The target is a DUF721 domain-containing protein from Cystobacterineae.

Target sequence: MNVKNERPQGTETVPPPGCEAAVLFEVIWGSLVDLLGTPATATLIRRSLKLAAQNAPELQGISVSRERFEYRLILPPEWRDGTIGTLDGLRAVARELQPLLQELTGPVVVRRLRGIPEVERCRLFPPEDAS

Starting nanobody, numbered sequentially along the chain like the target: QVQLVEYGGGSVQAGGYLRLSCVASGSSSDIDAFGWYRQAPGKERELVASIFGFGTALYADSVKGRFTISRDNAKNTVYLQMNSLKPEDTAVYYCAALNFGEDFNIYWGQGTQVTVSS

Folding the sequences together gives this model.
Amino acid sequence: MNVKNERPQGTETVPPPGCEAAVLFEVIWGSLVDLLGTPATATLIRRSLKLAAQNAPELQGISVSRERFEYRLILPPEWRDGTIGTLDGLRAVARELQPLLQELTGPVVVRRLRGIPEVERCRLFPPEDAS
Amino acid sequence: QVQLVEYGGGSVQAGGYLRLSCVASGSSSDIDAFGWYRQAPGKERELVASIFGFGTALYADSVKGRFTISRDNAKNTVYLQMNSLKPEDTAVYYCAALNFGEDFNIYWGQGTQVTVSS
């Protein structure tokens, strides 16, 4: 099966401008820290990564490290070099994160995240009822 | 295994103040964060303020500058100082305790009524 010069369409395409996965992940991280604080954010992201990674191998290598009382999001270098698929990986994390946030805070935090322009434009937290 | 009891609710005139407290009980509770939430009639429950064991606090925009959350880790108690109260602050206020680790648990108090009259 030969790979043709055909541009990928509707699949793993080059992300739209302003939808770089590492930047968006850090925006979500920072927003959650502002709303919920760092330990809560770390736990939620770790759990979301664990759940999403079952079907998204591009998430391997992402970790949340702890140093004393500091939690840090660690992204592999390919998340910063435009590697195809990383945005879809972030979408998988966001999809797992949304029900966890609903359990903790009802709709408040998810609504705040959806209100961030780059989060909305890059479709990280689409409404569940798109039908 | 964590039980939360809120104290300090009541009725007050606008411009007044109240101080809520919430005592967590249970053996060897490892509480990572406390939160105060409120729910007015016909509205969704909303976060008011949260605080971590390091003293970092987060406030809803509607209460910034008027409310102060603090905690006393030795007593497993969280406080909400509410100043410059407005009728819009009328709600049932719920304490929450959050335990984070490999997974998370959230524990809720029964709530305490705060009523602010004009």
């Amino acid at each position: 099966m030969n790979v043709k010069n055909e541009r990928p369409q509707g699949t793993e395409t080059v992300p739209p401008p302003g939808c770089e996965a590492a930047v968006l992940f850090e925006v979500i991280w920072g927003s959650l820290v502002d709303l919920l604080g760092t330990p809560a954010t770390a736990t939620l992201i770790r759990r979301s990564l664990k759940l999403a990674a079952q079907n998204a191998p591009e998430l391997q290598g992402i970790s949340v490290s702890r140093e004393r009382f500091e939690y840090r999001l660690i992204l592999p270098p390919e998340w910063r070099d435009g590697t195809i698929g990383t945005l879809d990986g972030l979408r998988a994390v966001a999809r797992e994160l949304q029900p966890l946030l609903q359990e903790l805070t009802g709709p408040v935090v998810v609504r705040r995240l959806r209100g961030i322009p780059e989060v909305e434009r890059c479709r990280l937290f689409p409404p569940e009822d798109a039908s | 295994q964590v039980q939360l009891v809120e104290y300090g609710g009541g009725s007050v005139q606008a411009g007044g103040y109240l101080r809520l407290s919430c005592v967590a009980s249970g053996s060897s509770s490892d509480i990572d964060a406390f939160g105060w939430y409120r729910q007015a009639p016909g509205k969704e429950r909303e976060l008011v303020a949260s605080i971590f064991g390091f003293g970092t606090a987060l406030y809803a925009d509607s209460v910034k500058g008027r409310f102060t959350i603090s905690r006393d880790n030795a007593k497993n108690t969280v406080y909400l100082q509410m100043n410059s109260l407005k009728p819009e602050d009328t709600a049932v206020y719920y304490c929450a305790a959050l335990n984070f680790g490999e997974d998370f648990n959230i524990y809720w108090g029964q709530g305490t009524q705060v009523t602010v009259s004009s």

Every structure and binding outcome described here is computed, not measured.

Is it true that L58G with L98K strengthens predicted binding? No, predicted binding gets weaker. The mutations remove a leucine side chain from the binder's CDR2 and put a positive charge in CDR3. Neither this design nor the starting one is placed reliably on the target, so contacts cannot explain the drop. The starting nanobody remains the template, the best design so far, on which the next mutations are made.

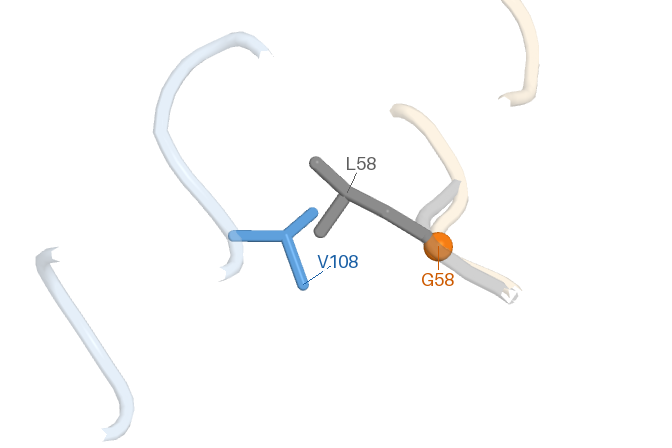
L58G near target Val108, with the old binder laid onto the new pose, the old side chain in gray, the new in orange and target residues in blue. Each close-up shows one of several predicted models, with close polar atoms joined by dashes; the description keeps to bonds found in a majority of the models.

Is the I106G design predicted to bind less well than the template? Yes, less well. Glycine strips a branched side chain from the end of the binder's CDR3 and may make the loop floppier. With the binder's position still uncertain, that is only a guess, and Ile106 stays.

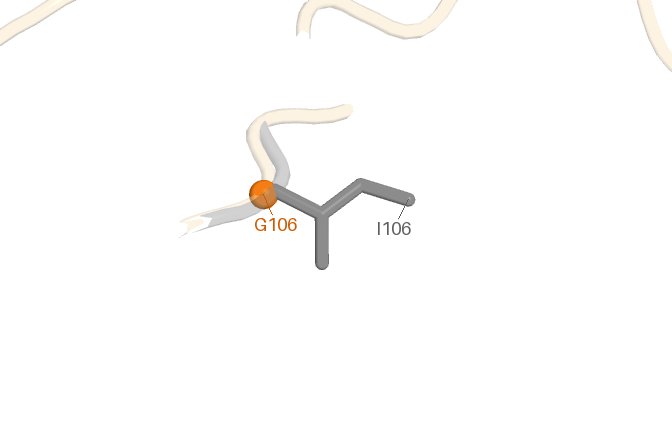
I106G, with the old binder laid onto the new pose and no target residue close enough to draw.

Is the interaction likely to be reinforced by F52W? Yes, it is predicted to be greatly reinforced. With Phe52 in CDR2 the binder has no dependable placement, whereas Trp52 settles against target Leu36, Ala40, Leu104 and Thr105. The larger indole ring probably covers this mostly nonpolar patch well enough to anchor the nanobody. This design becomes the template.

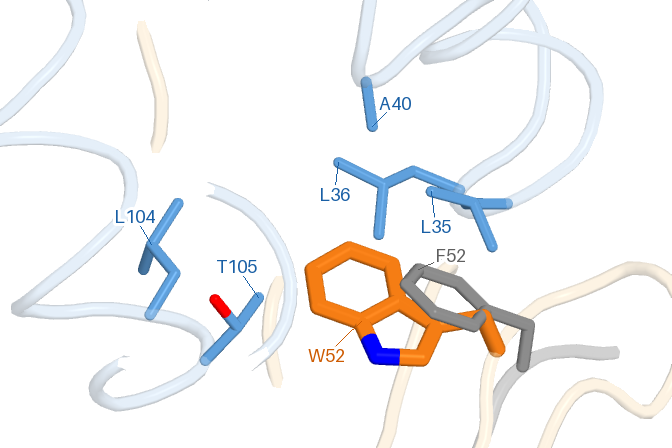
F52W with target Leu35, Leu36, Ala40, Leu104 and Thr105, the old binder laid onto the new pose.

In the model, does E102D with F104L tighten or loosen the complex? Neither; it holds about as well as before. In the binder's CDR3, Glu102 only grazes target Thr43 and Arg66, and the shorter Asp102 only grazes Arg46. Binder Phe104 lies against target Leu44, Arg47, Leu100 and Leu104, while its leucine replacement keeps just the last. The ring's wider reach seems dispensable, although the mutations could offset each other. Neither is kept.

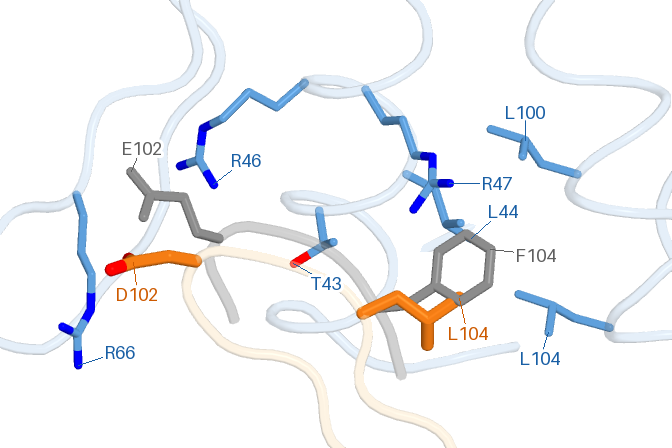
F104L and E102D with target Thr43, Leu44, Arg46, Arg47, Arg66, Leu100 and Leu104.

Is L58Y with F104I a gain, a loss or neutral for predicted binding? A gain. Binder Leu58 rests on target Thr105 and Val108. Tyr58 keeps both, reaches Leu36 and Val109, and hydrogen-bonds to the backbone of Leu35, a good use of a ring with a polar tip. Binder Ile104 retains only target Leu44 and Arg47.

Elsewhere, binder Leu47 meets target Leu104 and binder Ser50 hydrogen-bonds to that residue's backbone, while binder Phe54 and Thr56 let go of target Gly37 and Leu35. The credit cannot be divided between the mutations, and both enter the template.

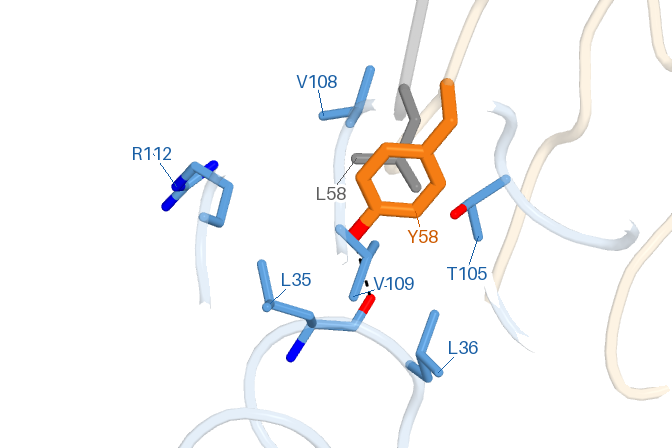
L58Y with target Leu35, Leu36, Thr105, Val108, Val109 and Arg112.

Is it true that F100L strengthens modelled binding? No, it gets much weaker. Phe100 in the binder's CDR3 spans target Ala40, Thr43, Leu44 and Leu104. Leucine keeps the first two and makes a backbone hydrogen bond to Thr43, but misses both target leucines. Binder Asp103 also loses its salt bridge to target Arg47, and binder Ile104 leaves Leu44. The broad ring appears both to fill this hydrophobic site and to position the loop, so Phe100 stays.

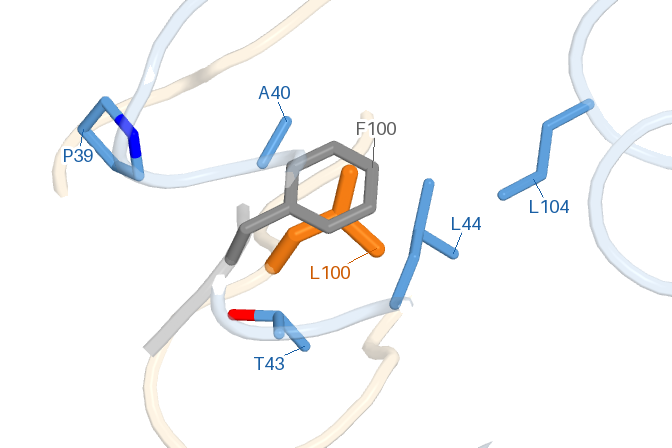
F100L with target Pro39, Ala40, Thr43, Leu44 and Leu104.

Is the design with S50E and L98I expected to bind less well than the template? Yes, far less well. In the template, binder Ser50 hydrogen-bonds to the backbone of target Leu104, and binder Leu98 leans on the same residue. With both changed, the binder has no reliable placement. A long, charged glutamate may not fit where the small serine sits, and isoleucine's branching near the backbone may spoil the packing. Either could be responsible, and both are dropped.

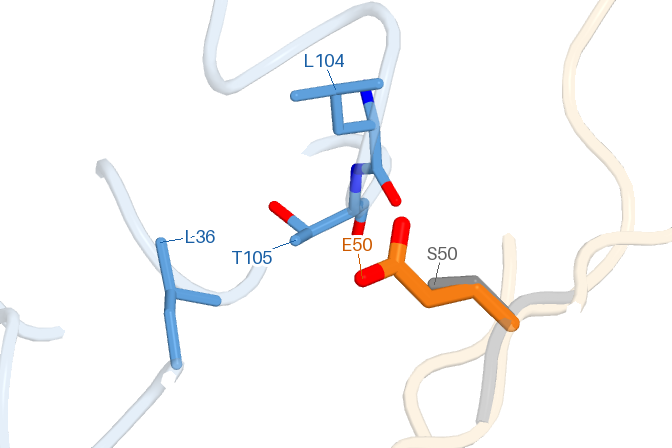
S50E with target Leu36, Leu104 and Thr105, the variant laid onto the earlier design's pose.

Is the interaction likely to be reinforced by L98S? No, it is predicted to be badly undermined. Binder Leu98 makes a hydrophobic contact with target Leu104. With serine there, the nanobody shifts, Ser98 hydrogen-bonds to the backbone of target Pro17, and binder Leu47 loses Leu104 too. A small polar group apparently cannot replace the leucine that helps hold the binder in place. The template keeps Leu98.

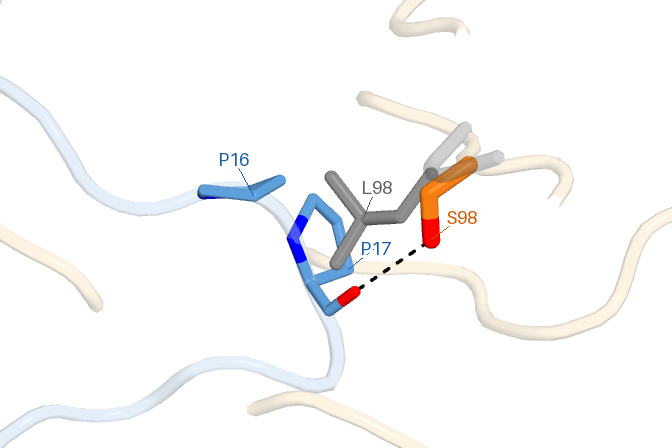
L98S with target Pro16 and Pro17, the old binder laid onto the new pose.

Does T56V with Y59F tighten or loosen the modelled complex? Neither; it is essentially unchanged. Each mutation removes a hydroxyl from the binder's CDR2. In this template position 56 has no consistent contact as threonine or valine, and position 59 only brushes target Thr105, Pro107 and Val108 with either ring. The hydroxyls seem to contribute little here, and the template stays as it is.

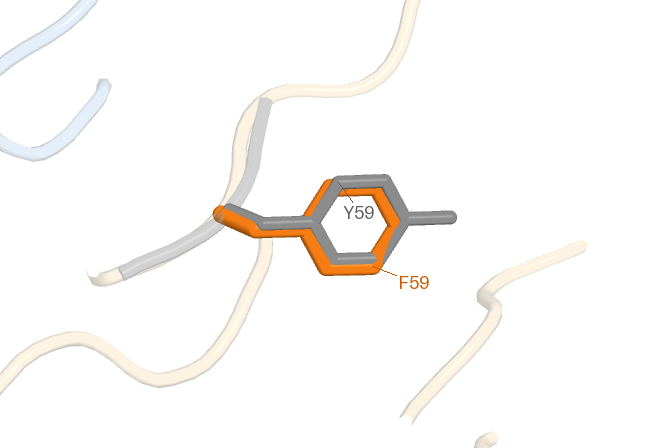
Y59F, with no target residue close enough to draw.

Does W52L with F100L count as a predicted gain, a loss or neutral? A large loss. Binder Trp52 and Phe100 both touch target Ala40 and Leu104, and between them cover Leu36, Thr43, Leu44 and Thr105. With two smaller leucines, the model no longer settles on a binding position. F100L is very damaging alone, so the share due to W52L is unknown. Both rings stay.

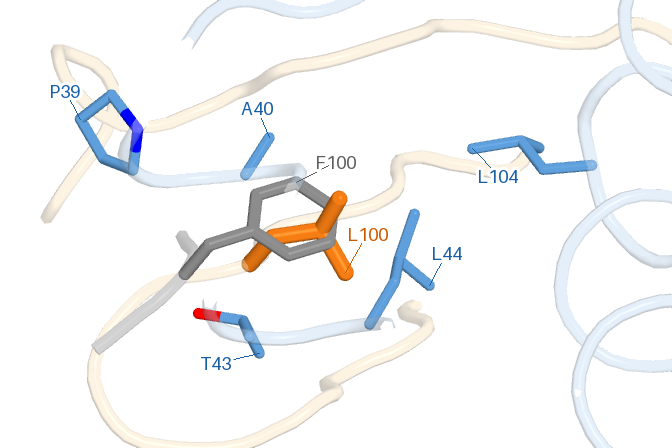
F100L with target Pro39, Ala40, Thr43, Leu44 and Leu104.

Is it true that L98S with D103W strengthens computed binding? No, it becomes far weaker. The binder gives up Leu98, which contacts target Leu104, and Asp103, which pairs with target Arg47, and its placement turns uncertain. Tryptophan cannot form that salt bridge, but L98S alone causes a large loss, so the cost of D103W is unclear. Neither is carried forward.

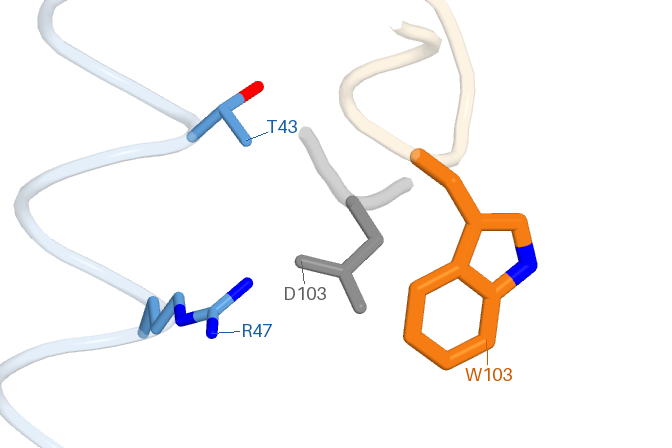
D103W with target Thr43 and Arg47, the variant laid onto the earlier design's pose.

Is the Y58R design predicted to bind less well than the template? Yes, much less well. Binder Tyr58 bonds to the backbone of target Leu35 and nestles among Leu36, Thr105, Val108 and Val109. With arginine, no trustworthy complex emerges. Its positive charge is probably unwelcome on this largely nonpolar surface, close to target Arg111 and Arg112. The mutation is discarded.

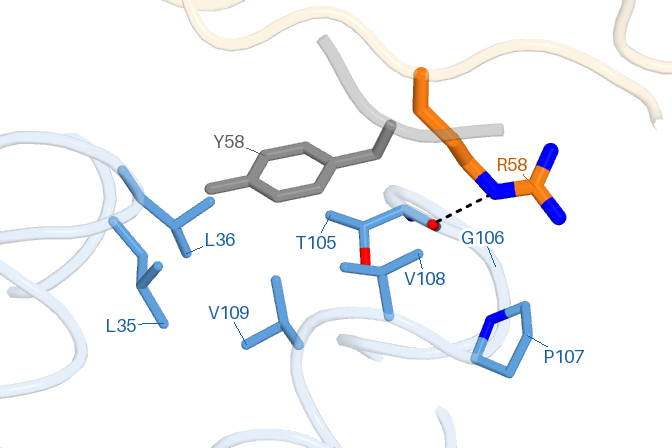
Y58R with target Leu35, Leu36, Thr105, Gly106, Pro107, Val108 and Val109.

Is the interaction likely to be reinforced by Y58T with Y59W? Yes, the model suggests it is. Binder Thr58 gives up the tyrosine's contacts with target Leu35, Leu36 and Val109, but stays against Thr105 and Val108 and hydrogen-bonds to the backbone of Thr105. Binder Trp59 lies firmly on Val108, which Tyr59 only skims.

Binder Phe54 returns to target Gly37, and binder Thr56 again touches Leu35 and bonds to its backbone, though binder Ile104 loses target Leu44. A smaller residue at 58 may let CDR2 sit closer while the larger ring covers Val108. Neither mutation is tested alone, and the pair forms the new template.

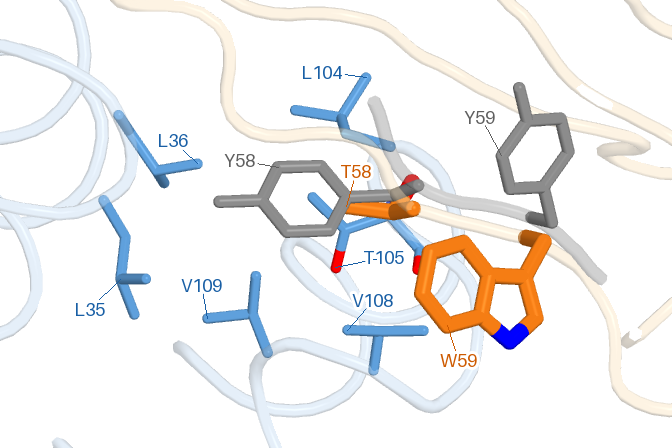
Y58T and Y59W with target Leu35, Leu36, Leu104, Thr105, Val108 and Val109.

In the model, does W59Y with F100L tighten or loosen the complex? It loosens it greatly. In the template, binder Trp59 covers target Val108, and binder Phe100 covers Pro39, Ala40, Thr43, Leu44 and Leu104. Shrinking both leaves the nanobody without a clear position. The earlier harm from F100L could account for this, so little is learned about position 59. The template is unchanged.

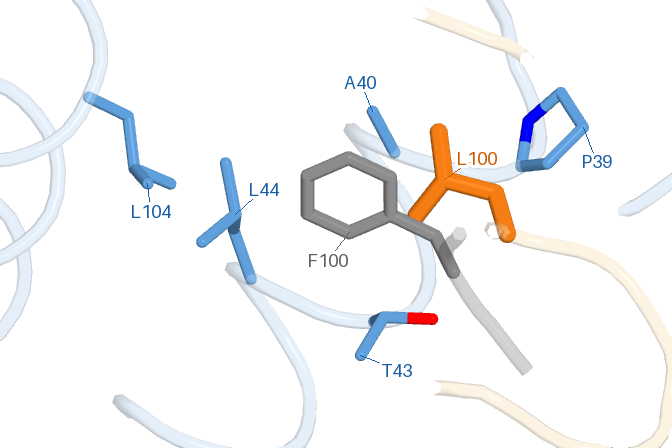
F100L with target Pro39, Ala40, Thr43, Leu44 and Leu104, the variant laid onto the earlier design's pose.

Is L98D with E102K a gain, a loss or neutral for expected binding? A large loss. Aspartate puts a charge where binder Leu98 meets the hydrophobic target Leu104. Lysine reverses the charge of binder Glu102, which just brushes target Thr43 on a helix that also carries Arg46 and Arg47. The model cannot place this design with confidence. Either change is a plausible cause, and both are left behind.

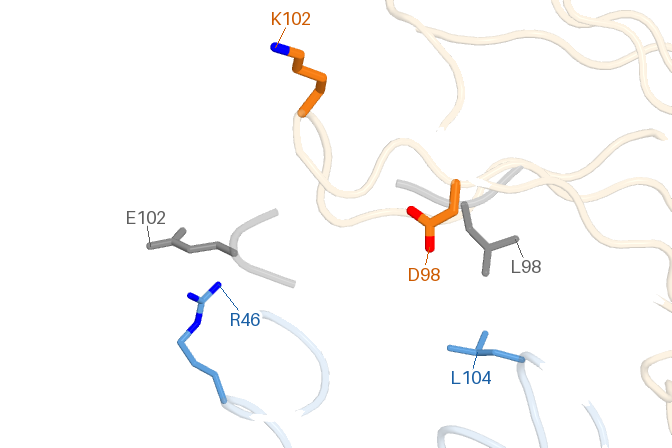
L98D and E102K with target Arg46 and Leu104, the variant laid onto the earlier design's pose.

Is it true that D32G strengthens predicted binding? No, it is essentially unchanged. Asp32 in the binder's CDR1 only grazes target Pro39, and glycine makes no lasting contact. Binder Ile104 regains target Leu44, while binder Phe54 and Phe100 lose Gly37 and Pro39. This side chain seems peripheral, and the mutation is not adopted.

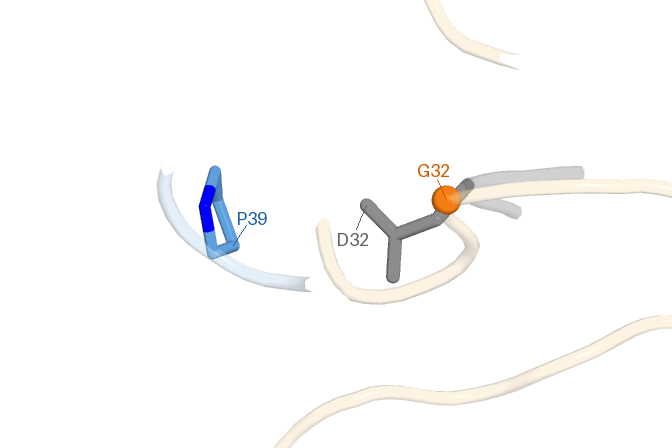
D32G with target Pro39.

Is the design with A57E and F100N predicted to bind less well than the template? Yes, far less well. Binder Ala57 lightly touches target Val108 and Arg112, while Glu57 skims only Val108 and forms no salt bridge. Binder Asn100 keeps just Ala40 from the phenylalanine's broad footprint, and binder Leu98 and Ile104 lose target Leu104 and Arg47. A small polar amide on this hydrophobic site is the likelier cause, though it is not tested alone. Both mutations are dropped.

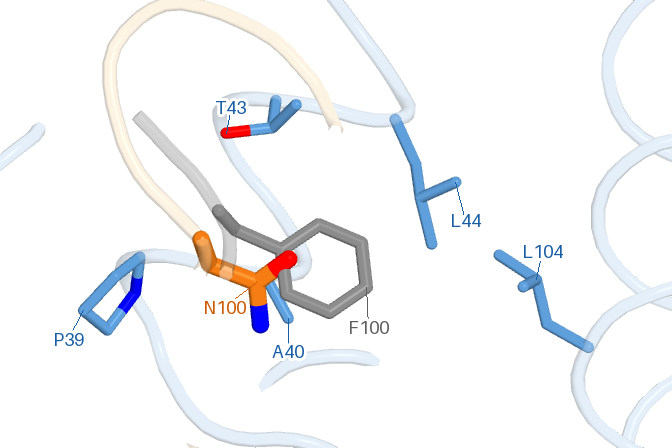
F100N with target Pro39, Ala40, Thr43, Leu44 and Leu104.

The best design overall carries F52W, L58T, Y59W and F104I. It has a confidently modelled interface and is predicted to bind far better than the starting nanobody.

Final sequence: QVQLVEYGGGSVQAGGYLRLSCVASGSSSDIDAFGWYRQAPGKERELVASIWGFGTATWADSVKGRFTISRDNAKNTVYLQMNSLKPEDTAVYYCAALNFGEDINIYWGQGTQVTVSS

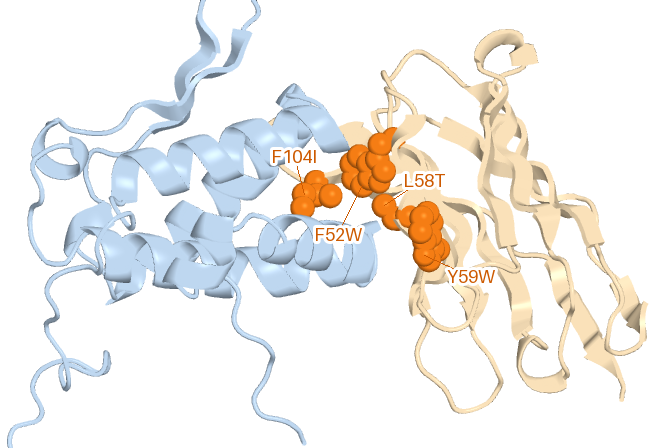
The whole final complex, with the target in pale blue, the binder in pale orange and side chains that differ from the start as orange spheres.

What does this target want from a binder? The predictions favor broad hydrophobic cover of the helical surface around target Leu36, Ala40, Leu44, Leu104 and Thr105. Large aromatics at binder Trp52 and Phe100 carry this contact, with Leu98 and framework Leu47 closing around target Leu104. Beside target Val108, they favor an uncharged residue at binder position 58 that can both pack and hydrogen-bond, with Thr58 next to Trp59 the best pairing tried.

Polar contacts complete the modelled interface, though none is tested alone. Binder Tyr37, Ser50, Thr56 and Thr58 bond to the target backbone at Glu103, Leu104, Leu35 and Thr105, respectively, and the backbone of binder Gly101 bonds to target Thr43. Acidic binder Asp61 and Asp103 pair with target Arg111 and Arg47.

The predictions tolerate glycine at binder position 32 and appear to allow several hydrophobic residues at 104. They argue against shrinking the rings at 52 and 100, putting a polar or charged residue at 98, or placing arginine at 58.